Side-chain preferences of a minibinder against LolD 2

How does a small protein cover a greasy patch while accommodating the charged side chains around it? Burying hydrocarbon is favorable, but taking water from a charge is costly unless a partner replaces it. That is the problem at this site on the lipoprotein-releasing system ATP-binding protein LolD 2 from Caulobacter vibrioides. All structures and effects here are predictions from a structural model, plausible but untested by experiment.

The target sequence is: MSDPVLALRGLERVYKTEAGDLPVLRGVDLDVYPGEVVGLIGPSGSGKSSLLHSAGLLERPDAGLVALEGRDCSKLSERARTRIRLGTVGFVYQFHHLLPEFSALENVAMPLTIAGKSRREAEARARELLESLGLGHRLNHQPAQMSGGEQQRVAIARALANRPKLLLADEPTGNLDPATSTAVFQALYQVCREQGVAAVIATHNMELARYMDRVVALKDGHLELQRV

The starting binder, 89 residues long, is: SPLREEIKYAKYLLKKLVKLMGKMLPHIKNPRQKQTAIMLIKQGDKLVKIEEKRLKQNMTDKEMNDLIKALAKQIFKSYKIIGEVSWSQ

Co-folded model of the target and the binder:
């Protein structure tokens, strides 16, 4: 058994509200291994996004540990966390947030340019990813010239640009019709398996949940292994 | 030269990011994010003007690399705020 790419230990998150403290995560434990695709289910407001944001170093939890590739990230400076996010973590959101004046190629190359790759290196990697996702004919198209499914495949390519070890997705097909959702998810799953990428995918789509390697439910601030 | 082409490309990317931030600006709800975007638009415009002036001059390789680093840093900050604004809304 390899070492986990993502390890969460006793992860807690409490929001302060006018009505008092709202504990959203109450001691979450999770290990995700290379090439493993974990589904995260639960009702709206159960804390799925908070779990993903903590795992992705976008938020600091109130207690507990987030480790990426065996490195405890709890003690890292914001600069170090930003560098790890750039190189280790890919994000796919329900709303793709592609740069609208940028082509598909430019959108996917941007994280590589920021990471210090030359234009040639960034475009070569971006082209490779877009071609693998069936978008070789869309390299120079802007988001407005592309379908929602195509746009989401561009967002997946962008998330994979820097060869992350961990992919975090928040309802990555939530805005797509059922057939398109299945196709986009299958493309995402295949790339994660082929590249050995650990993934946590938050979704309420139970049809997609059955294709996950395992499914965990977020209930009352705790994770429970779910039979699907 | 290869370094001058990298500078031109970085300028192109930065100009597009500044334009995008300008389009987003009226729709930013968070006051801190809005002030950050305003600052980055001003800084980006200034750096683009410096780059355009410097491209008309002879530069050493060190001077060109320093300009590339400055452009890359501004590109990163601009990309980061665009993502943060988009995510929060």
């Amino acid at each position: 058994m390899s070492d986990p790419v993502l390890a969460l230990r006793g992860l807690e998150r409490v929001y302060k509200t006018e009505a008092g403290d709202l504990p959203v995560l109450r001691g979450v434990d999770l290990d995700v291994y290379p090439g493993e695709v974990v589904g995260l289910i639960g009702p709206s407001g159960s804390g799925k996004s908070s779990l993903l944001h903590s795992a992705g170093l976008l938020e600091r939890p109130d207690a507990g540990l987030v480790a990426l590739e065996g490195r405890d990230c709890s003690k890292l400076s914001e600069r170090a966390r930003t560098r790890i996010r750039l190189g280790t973590v890919g994000f796919v959101y329900q709303f793709h947030h592609l740069l609208p004046e940028f082509s598909a190629l430019e959108n996917v190359a941007m994280p590589l340019t920021i990471a210090g790759k030359s234009r040639r290196e960034a475009e070569a990697r971006a082209r490779e990813l877009l071609e693998s996702l069936g978008l070789g004919h869309r390299l120079n198209h802007q988001p407005a010239q592309m379908s929602g499914g195509e746009q989401q495949r561009v967002a997946i390519a962008r998330a994979l640009a820097n060869r992350p070890k961990l992919l975090l997705a928040d309802e990555p097909t939530g805005n797509l019709d059922p057939a398109t959702s299945t196709a986009v998810f299958q493309a995402l799953y295949q790339v994660c398996r082929e590249q050995g990428v650990a993934a946590v995918i938050a979704t309420h789509n139970m049809e997609l949940a059955r294709y996950m390697d395992r499914v965990v439910a977020l209930k009352d601030g705790h994770l429970e292994l779910q039979r699907v | 030269s290869p370094l001058r082409e990298e500078i031109k490309y970085a300028k192109y990317l930065l100009k597009k990011l500044v334009k995008l931030m300008g389009k987003m600006l009226p729709h930013i709800k968070n006051p801190r994010q809005k002030q950050t975007a305003i600052m980055l638009i001003k800084q980006g415009d200034k750096l683009v003007k410096i780059e355009e002036k410097r491209l008309k001059q002879n530069m050493t390789d060190k001077e060109m690399n320093d300009l590339i680093k400055a452009l890359a840093k501004q590109i990163f900050k601009s990309y980061k705020i665009i993502g943060e604004v988009s995510w929060s809304q």

The binder meets the target with its first and third helices. Each round makes one mutation in the reference, meaning the best binder so far, and compares the two.

We begin with Lys16Ile, which is predicted to reduce affinity sharply. On the first helix, Lys16 forms a salt bridge with target Glu106, hydrogen-bonds to the backbone of target Glu101, and lies against that residue and neighboring Phe102. Isoleucine can make neither polar bond, which probably explains why the variant has no reliably modelled position on the target.

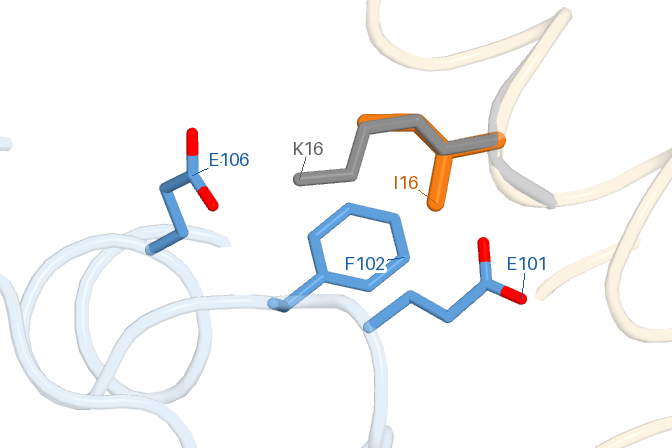
Lys16Ile laid onto the earlier pose, with the old side chain gray, the new one orange, and target Glu101, Phe102 and Glu106 blue. In every panel, a dashed line is a polar contact in that particular model; some don't hold up in repeat predictions, and the text doesn't count them.

Next is Phe76Lys, and this binder is expected to bind more weakly than the reference. From the third helix, the phenyl ring touches target Thr82 and Ile114, whereas lysine keeps only Ile114. A thin, charged chain seems a poorer cover for this surface.

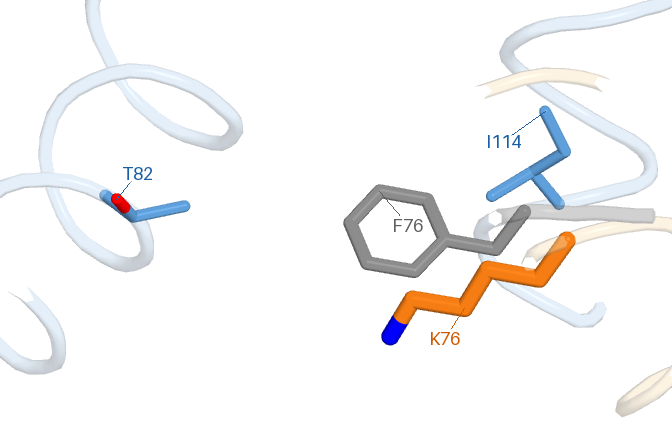
Phe76Lys beside target Thr82 and Ile114.

The Tyr9Glu form grips the target far less tightly in the model. Tyr9, on the first helix, rests against target Arg119, and with glutamate no convincing complex emerges. Although an acid could pair with arginine, the ring's broad face apparently matters more, and nearby target Glu123 may repel the new charge.

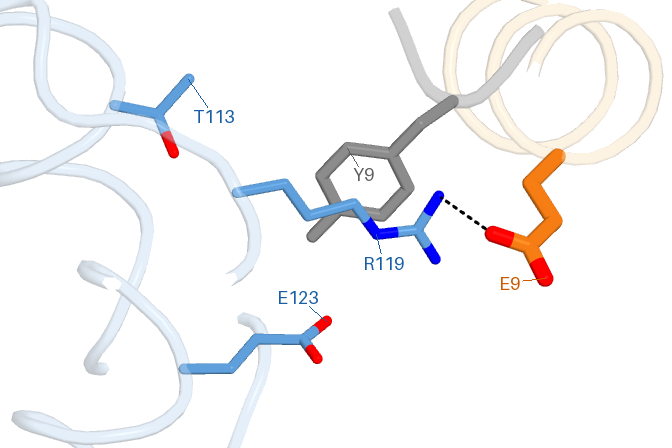
Tyr9Glu with target Thr113, Arg119 and Glu123.

The Ser86Gln variant is predicted to gain affinity and becomes the reference. Both side chains, near the end of the third helix, touch His97 in a target loop. Glutamine reaches farther, but the contacts do not explain the gain.

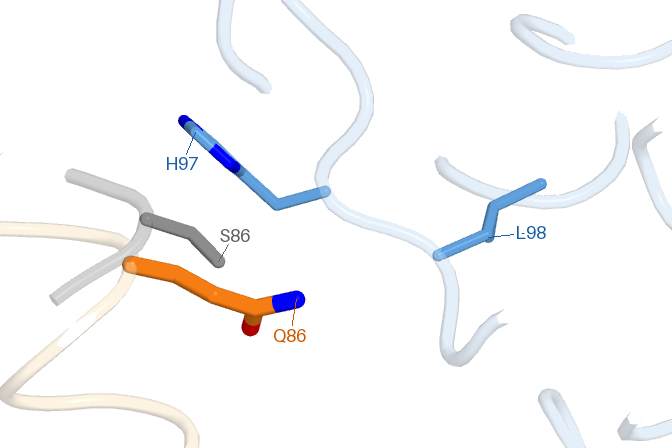
Ser86Gln next to target His97 and Leu98.

Tyr9Glu comes up again, now alongside Gln86, and is classed as a large loss of predicted affinity. As before, the ring's contact with target Arg119 goes and the binder cannot be placed with confidence. The gain on the third helix evidently does not compensate.

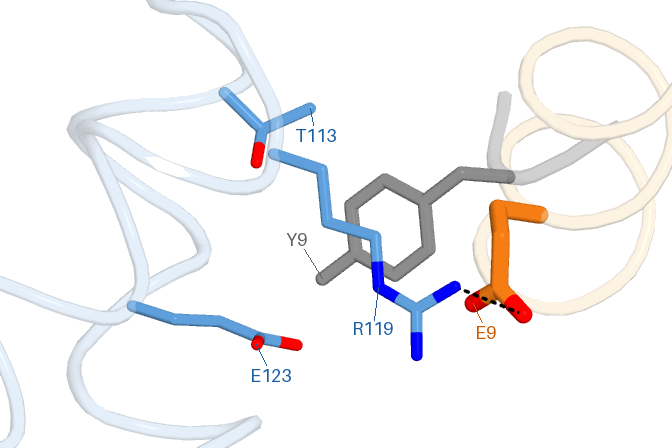
Tyr9Glu in this round, with target Thr113, Arg119 and Glu123.

With Tyr79Leu, the binder is computed to bind far more weakly than the reference. Leucine touches the same target residues from the third helix as tyrosine does: Leu99, Met110 and Ile114. The first helix's contacts shift, however. Binder Leu13 picks up target Phe102 and Met110, while binder Leu17 loses target Met110 and binder Leu20 loses target Leu99. The large ring may help set how both helices sit.

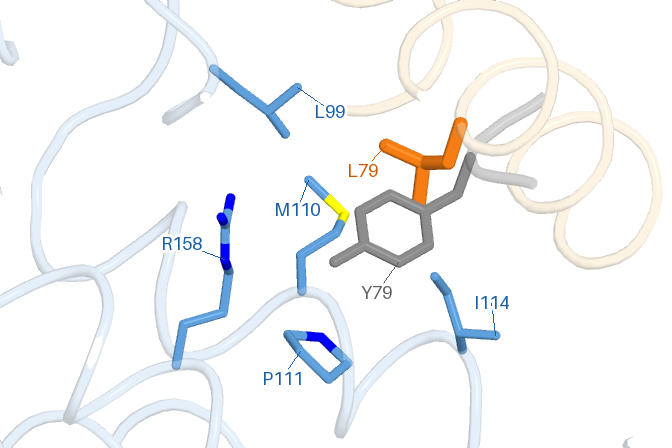
Tyr79Leu among target Leu99, Met110, Pro111, Ile114 and Arg158.

The Leu13Ala form is predicted to hold the target much less tightly. Leu13 reaches from the first helix to target Thr113, and trimming it leaves the binding arrangement uncertain. That is a steep price for a modest contact, so leucine may also brace neighboring binder side chains.

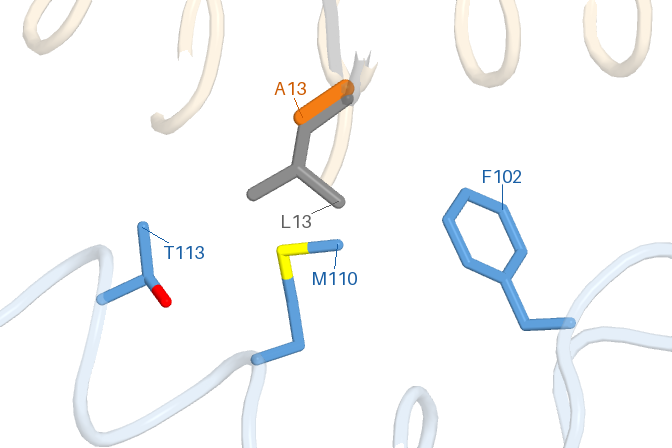
Leu13Ala facing target Phe102, Met110 and Thr113.

The Tyr12Gln variant is expected to lose a great deal of affinity. Tyr12, also on the first helix, both lies against target Glu106 and hydrogen-bonds to it. Glutamine can donate a hydrogen bond too, yet yields no dependable complex, suggesting that the ring's reach and rigidity count.

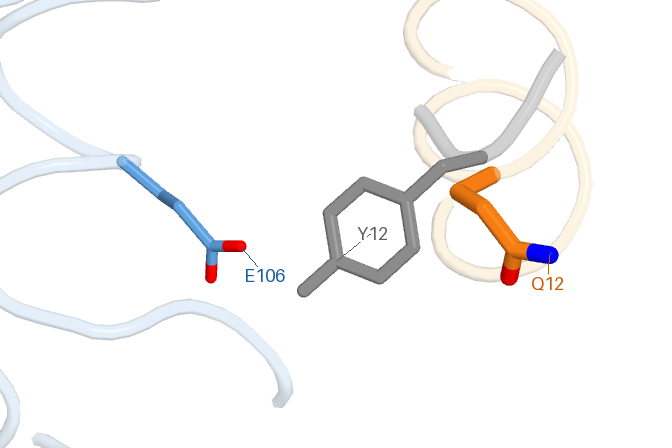
Tyr12Gln opposite target Glu106.

Tyr79Met falls among the mutations that reduce predicted affinity. Methionine keeps tyrosine's contacts with target Leu99, Met110 and Ile114. Binder Glu6 now touches target Arg119, and binder Leu13 target Met110, but binder Leu17 and Leu20 give up the same contacts as with Tyr79Leu. Hydrophobicity alone appears insufficient at position 79.

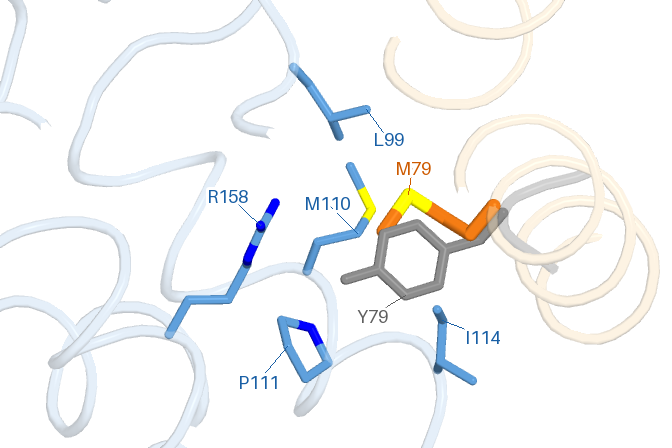
Tyr79Met among target Leu99, Met110, Pro111, Ile114 and Arg158.

Then comes Trp87Lys, which is modelled to bind far more strongly than the reference and is carried forward. At the end of the third helix, tryptophan touches target His53 and Tyr93, while lysine touches target Tyr93 and His97. Binder Gln86 also gains a hydrogen bond to the backbone of target Leu98. The slimmer side chain plausibly lets its neighbor settle against the loop.

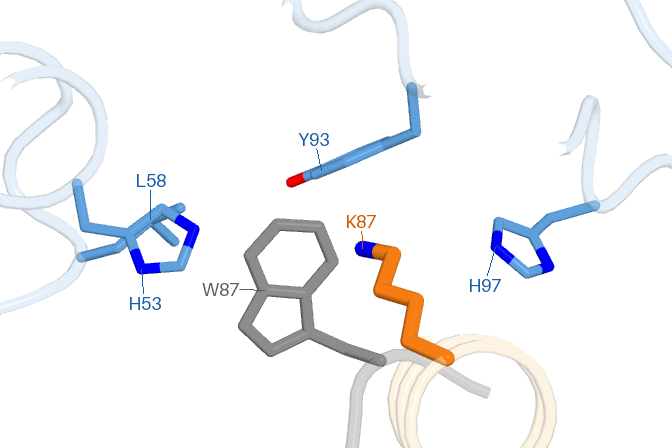
Trp87Lys with target His53, Leu58, Tyr93 and His97.

The Lys87Phe form has a looser predicted grip, so lysine stays. Phenylalanine still meets target Tyr93 and His97, but the bond from binder Gln86 to target Leu98 disappears. Both aromatic residues tried here lack that bond, supporting the idea that position 87 acts partly through its neighbor.

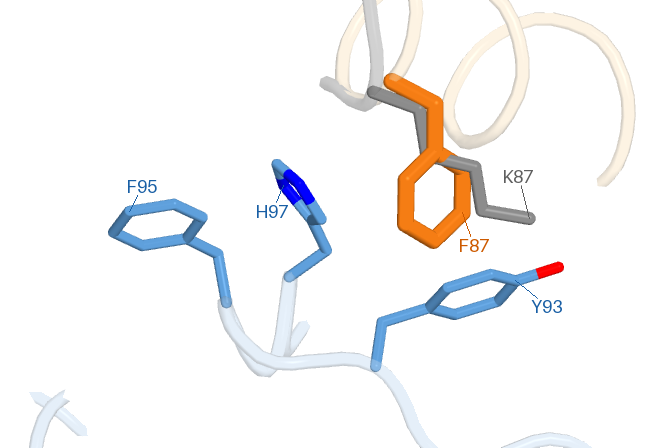
Lys87Phe with target Tyr93, Phe95 and His97.

The Ala72Ile variant is computed to gain affinity and takes over as the reference. Alanine, on the third helix, makes no lasting contact, whereas isoleucine reaches target Ile114. It likely extends the nonpolar cover that binder Phe76 and Tyr79 already give that residue.

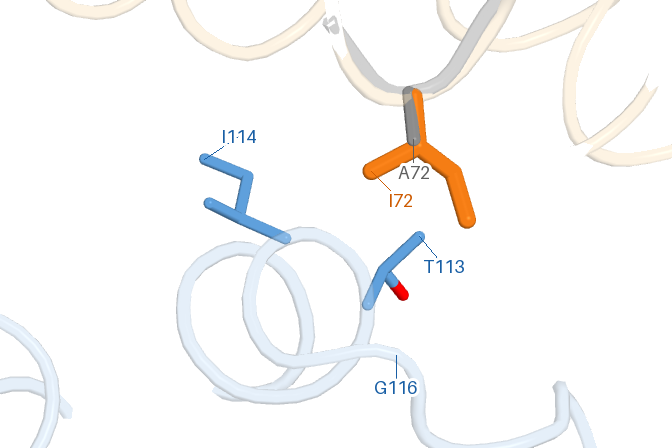
Ala72Ile near target Thr113, Ile114 and Gly116.

Leu13Gly is classed as severely weakening in the prediction. In this reference, leucine only grazes target Phe102, Met110 and Thr113, yet with glycine the model cannot place the binder reliably. As with alanine, lost supporting bulk is a likely cause, and glycine may also loosen the helix.

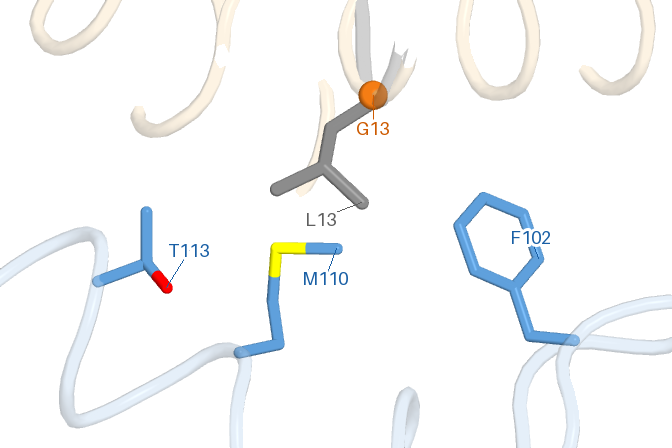
Leu13Gly laid onto the earlier pose, with target Phe102, Met110 and Thr113.

With Lys19Arg, the binder is expected to bind about as strongly as the reference, and the mutation is not kept. Lysine on the first helix has no steady target partner, while arginine forms a salt bridge with target Glu101. That acid already pairs with binder Lys23, so another bridge may add little.

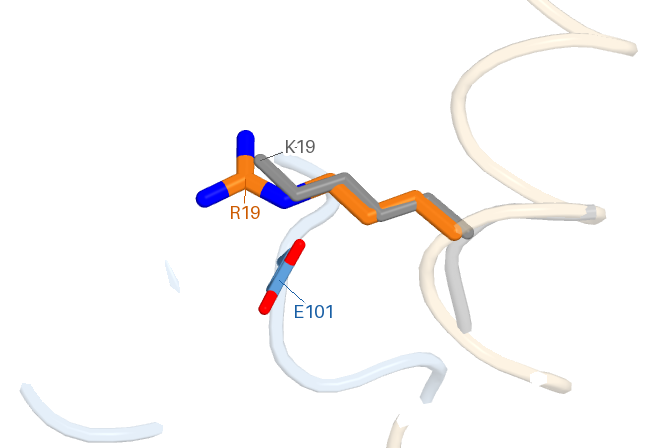
Lys19Arg beside target Glu101.

The Tyr79Trp form grips about as tightly in the model, and tyrosine is retained. Tryptophan preserves the contacts with target Leu99, Met110 and Ile114 and adds target Pro111, while binder Leu17 gains target Leu99. Set beside leucine and methionine, this suggests that a large aromatic ring is what suits the position, with no evident reward for further bulk.

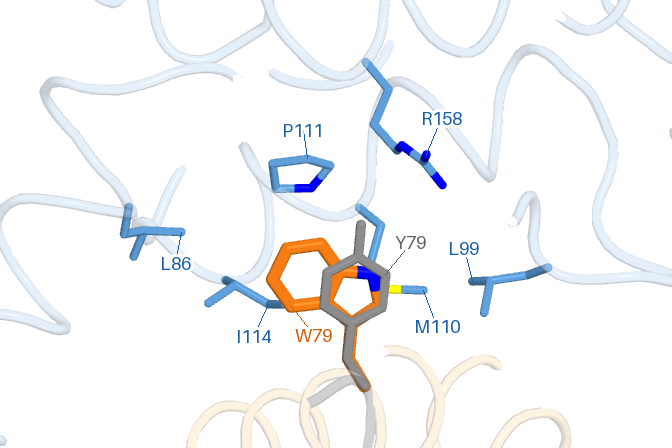
Tyr79Trp among target Leu86, Leu99, Met110, Pro111, Ile114 and Arg158.

The Glu6Gln variant is predicted to keep roughly the affinity of the reference, which stays in place. Early in the first helix, glutamate touches target Ser118 and hydrogen-bonds to the backbone of target Arg119, while glutamine merely brushes the serine. These peripheral interactions may be worth little in competition with water.

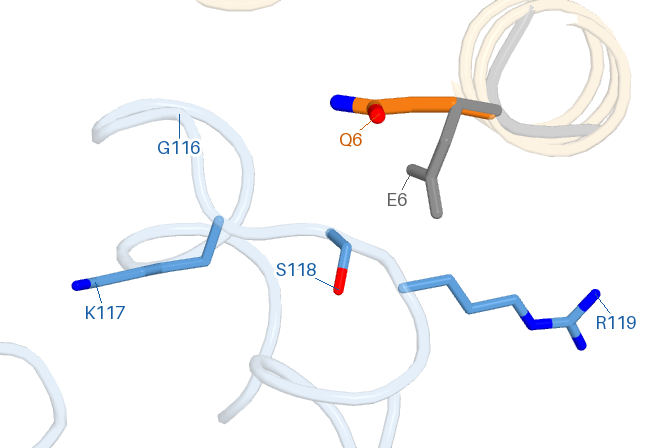
Glu6Gln alongside target Gly116, Lys117, Ser118 and Arg119.

The best design of the series carries Ala72Ile + Ser86Gln + Trp87Lys. Its interface is modelled with confidence, and its predicted binding is far stronger than that of the starting binder.

Its sequence is: SPLREEIKYAKYLLKKLVKLMGKMLPHIKNPRQKQTAIMLIKQGDKLVKIEEKRLKQNMTDKEMNDLIKALIKQIFKSYKIIGEVQKSQ

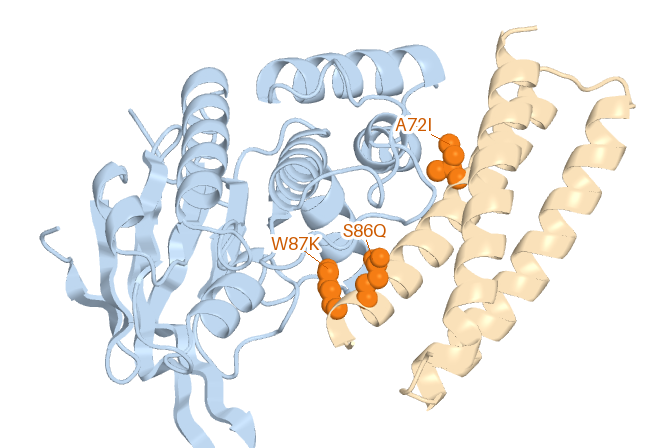
The whole final complex, with the target pale blue, the binder pale orange, and binder Ile72, Gln86 and Lys87 as orange spheres.

Against this target, the predictions favor substantial nonpolar cover over Leu99, Phe102, Met110 and Ile114. On the binder, that means tyrosine or tryptophan at 79, phenylalanine over lysine at 76, isoleucine over alanine at 72, and the bulk of leucine at 13. Binder Leu17, Leu20 and Ile75 complete this surface, though they are not varied here.

Around that patch, the preferences are specific. Binder Tyr12 and Lys16 supply hydrogen bonding and charge to target Glu106, and binder Tyr9 offers a ring to target Arg119. At the target loop from Tyr93 to Leu98, the predictions favor long, flexible polar side chains: in the final model, binder Gln86 hydrogen-bonds to the backbone of target Leu98, and binder Lys87 to target Tyr93.

The binder substitutions to avoid are an acid at 9, glutamine at 12, tiny residues at 13, a nonpolar replacement at 16, nonaromatic chains at 79 and aromatic rings at 87. Adding a salt bridge at 19 or dropping a hydrogen bond at 6 makes little predicted difference.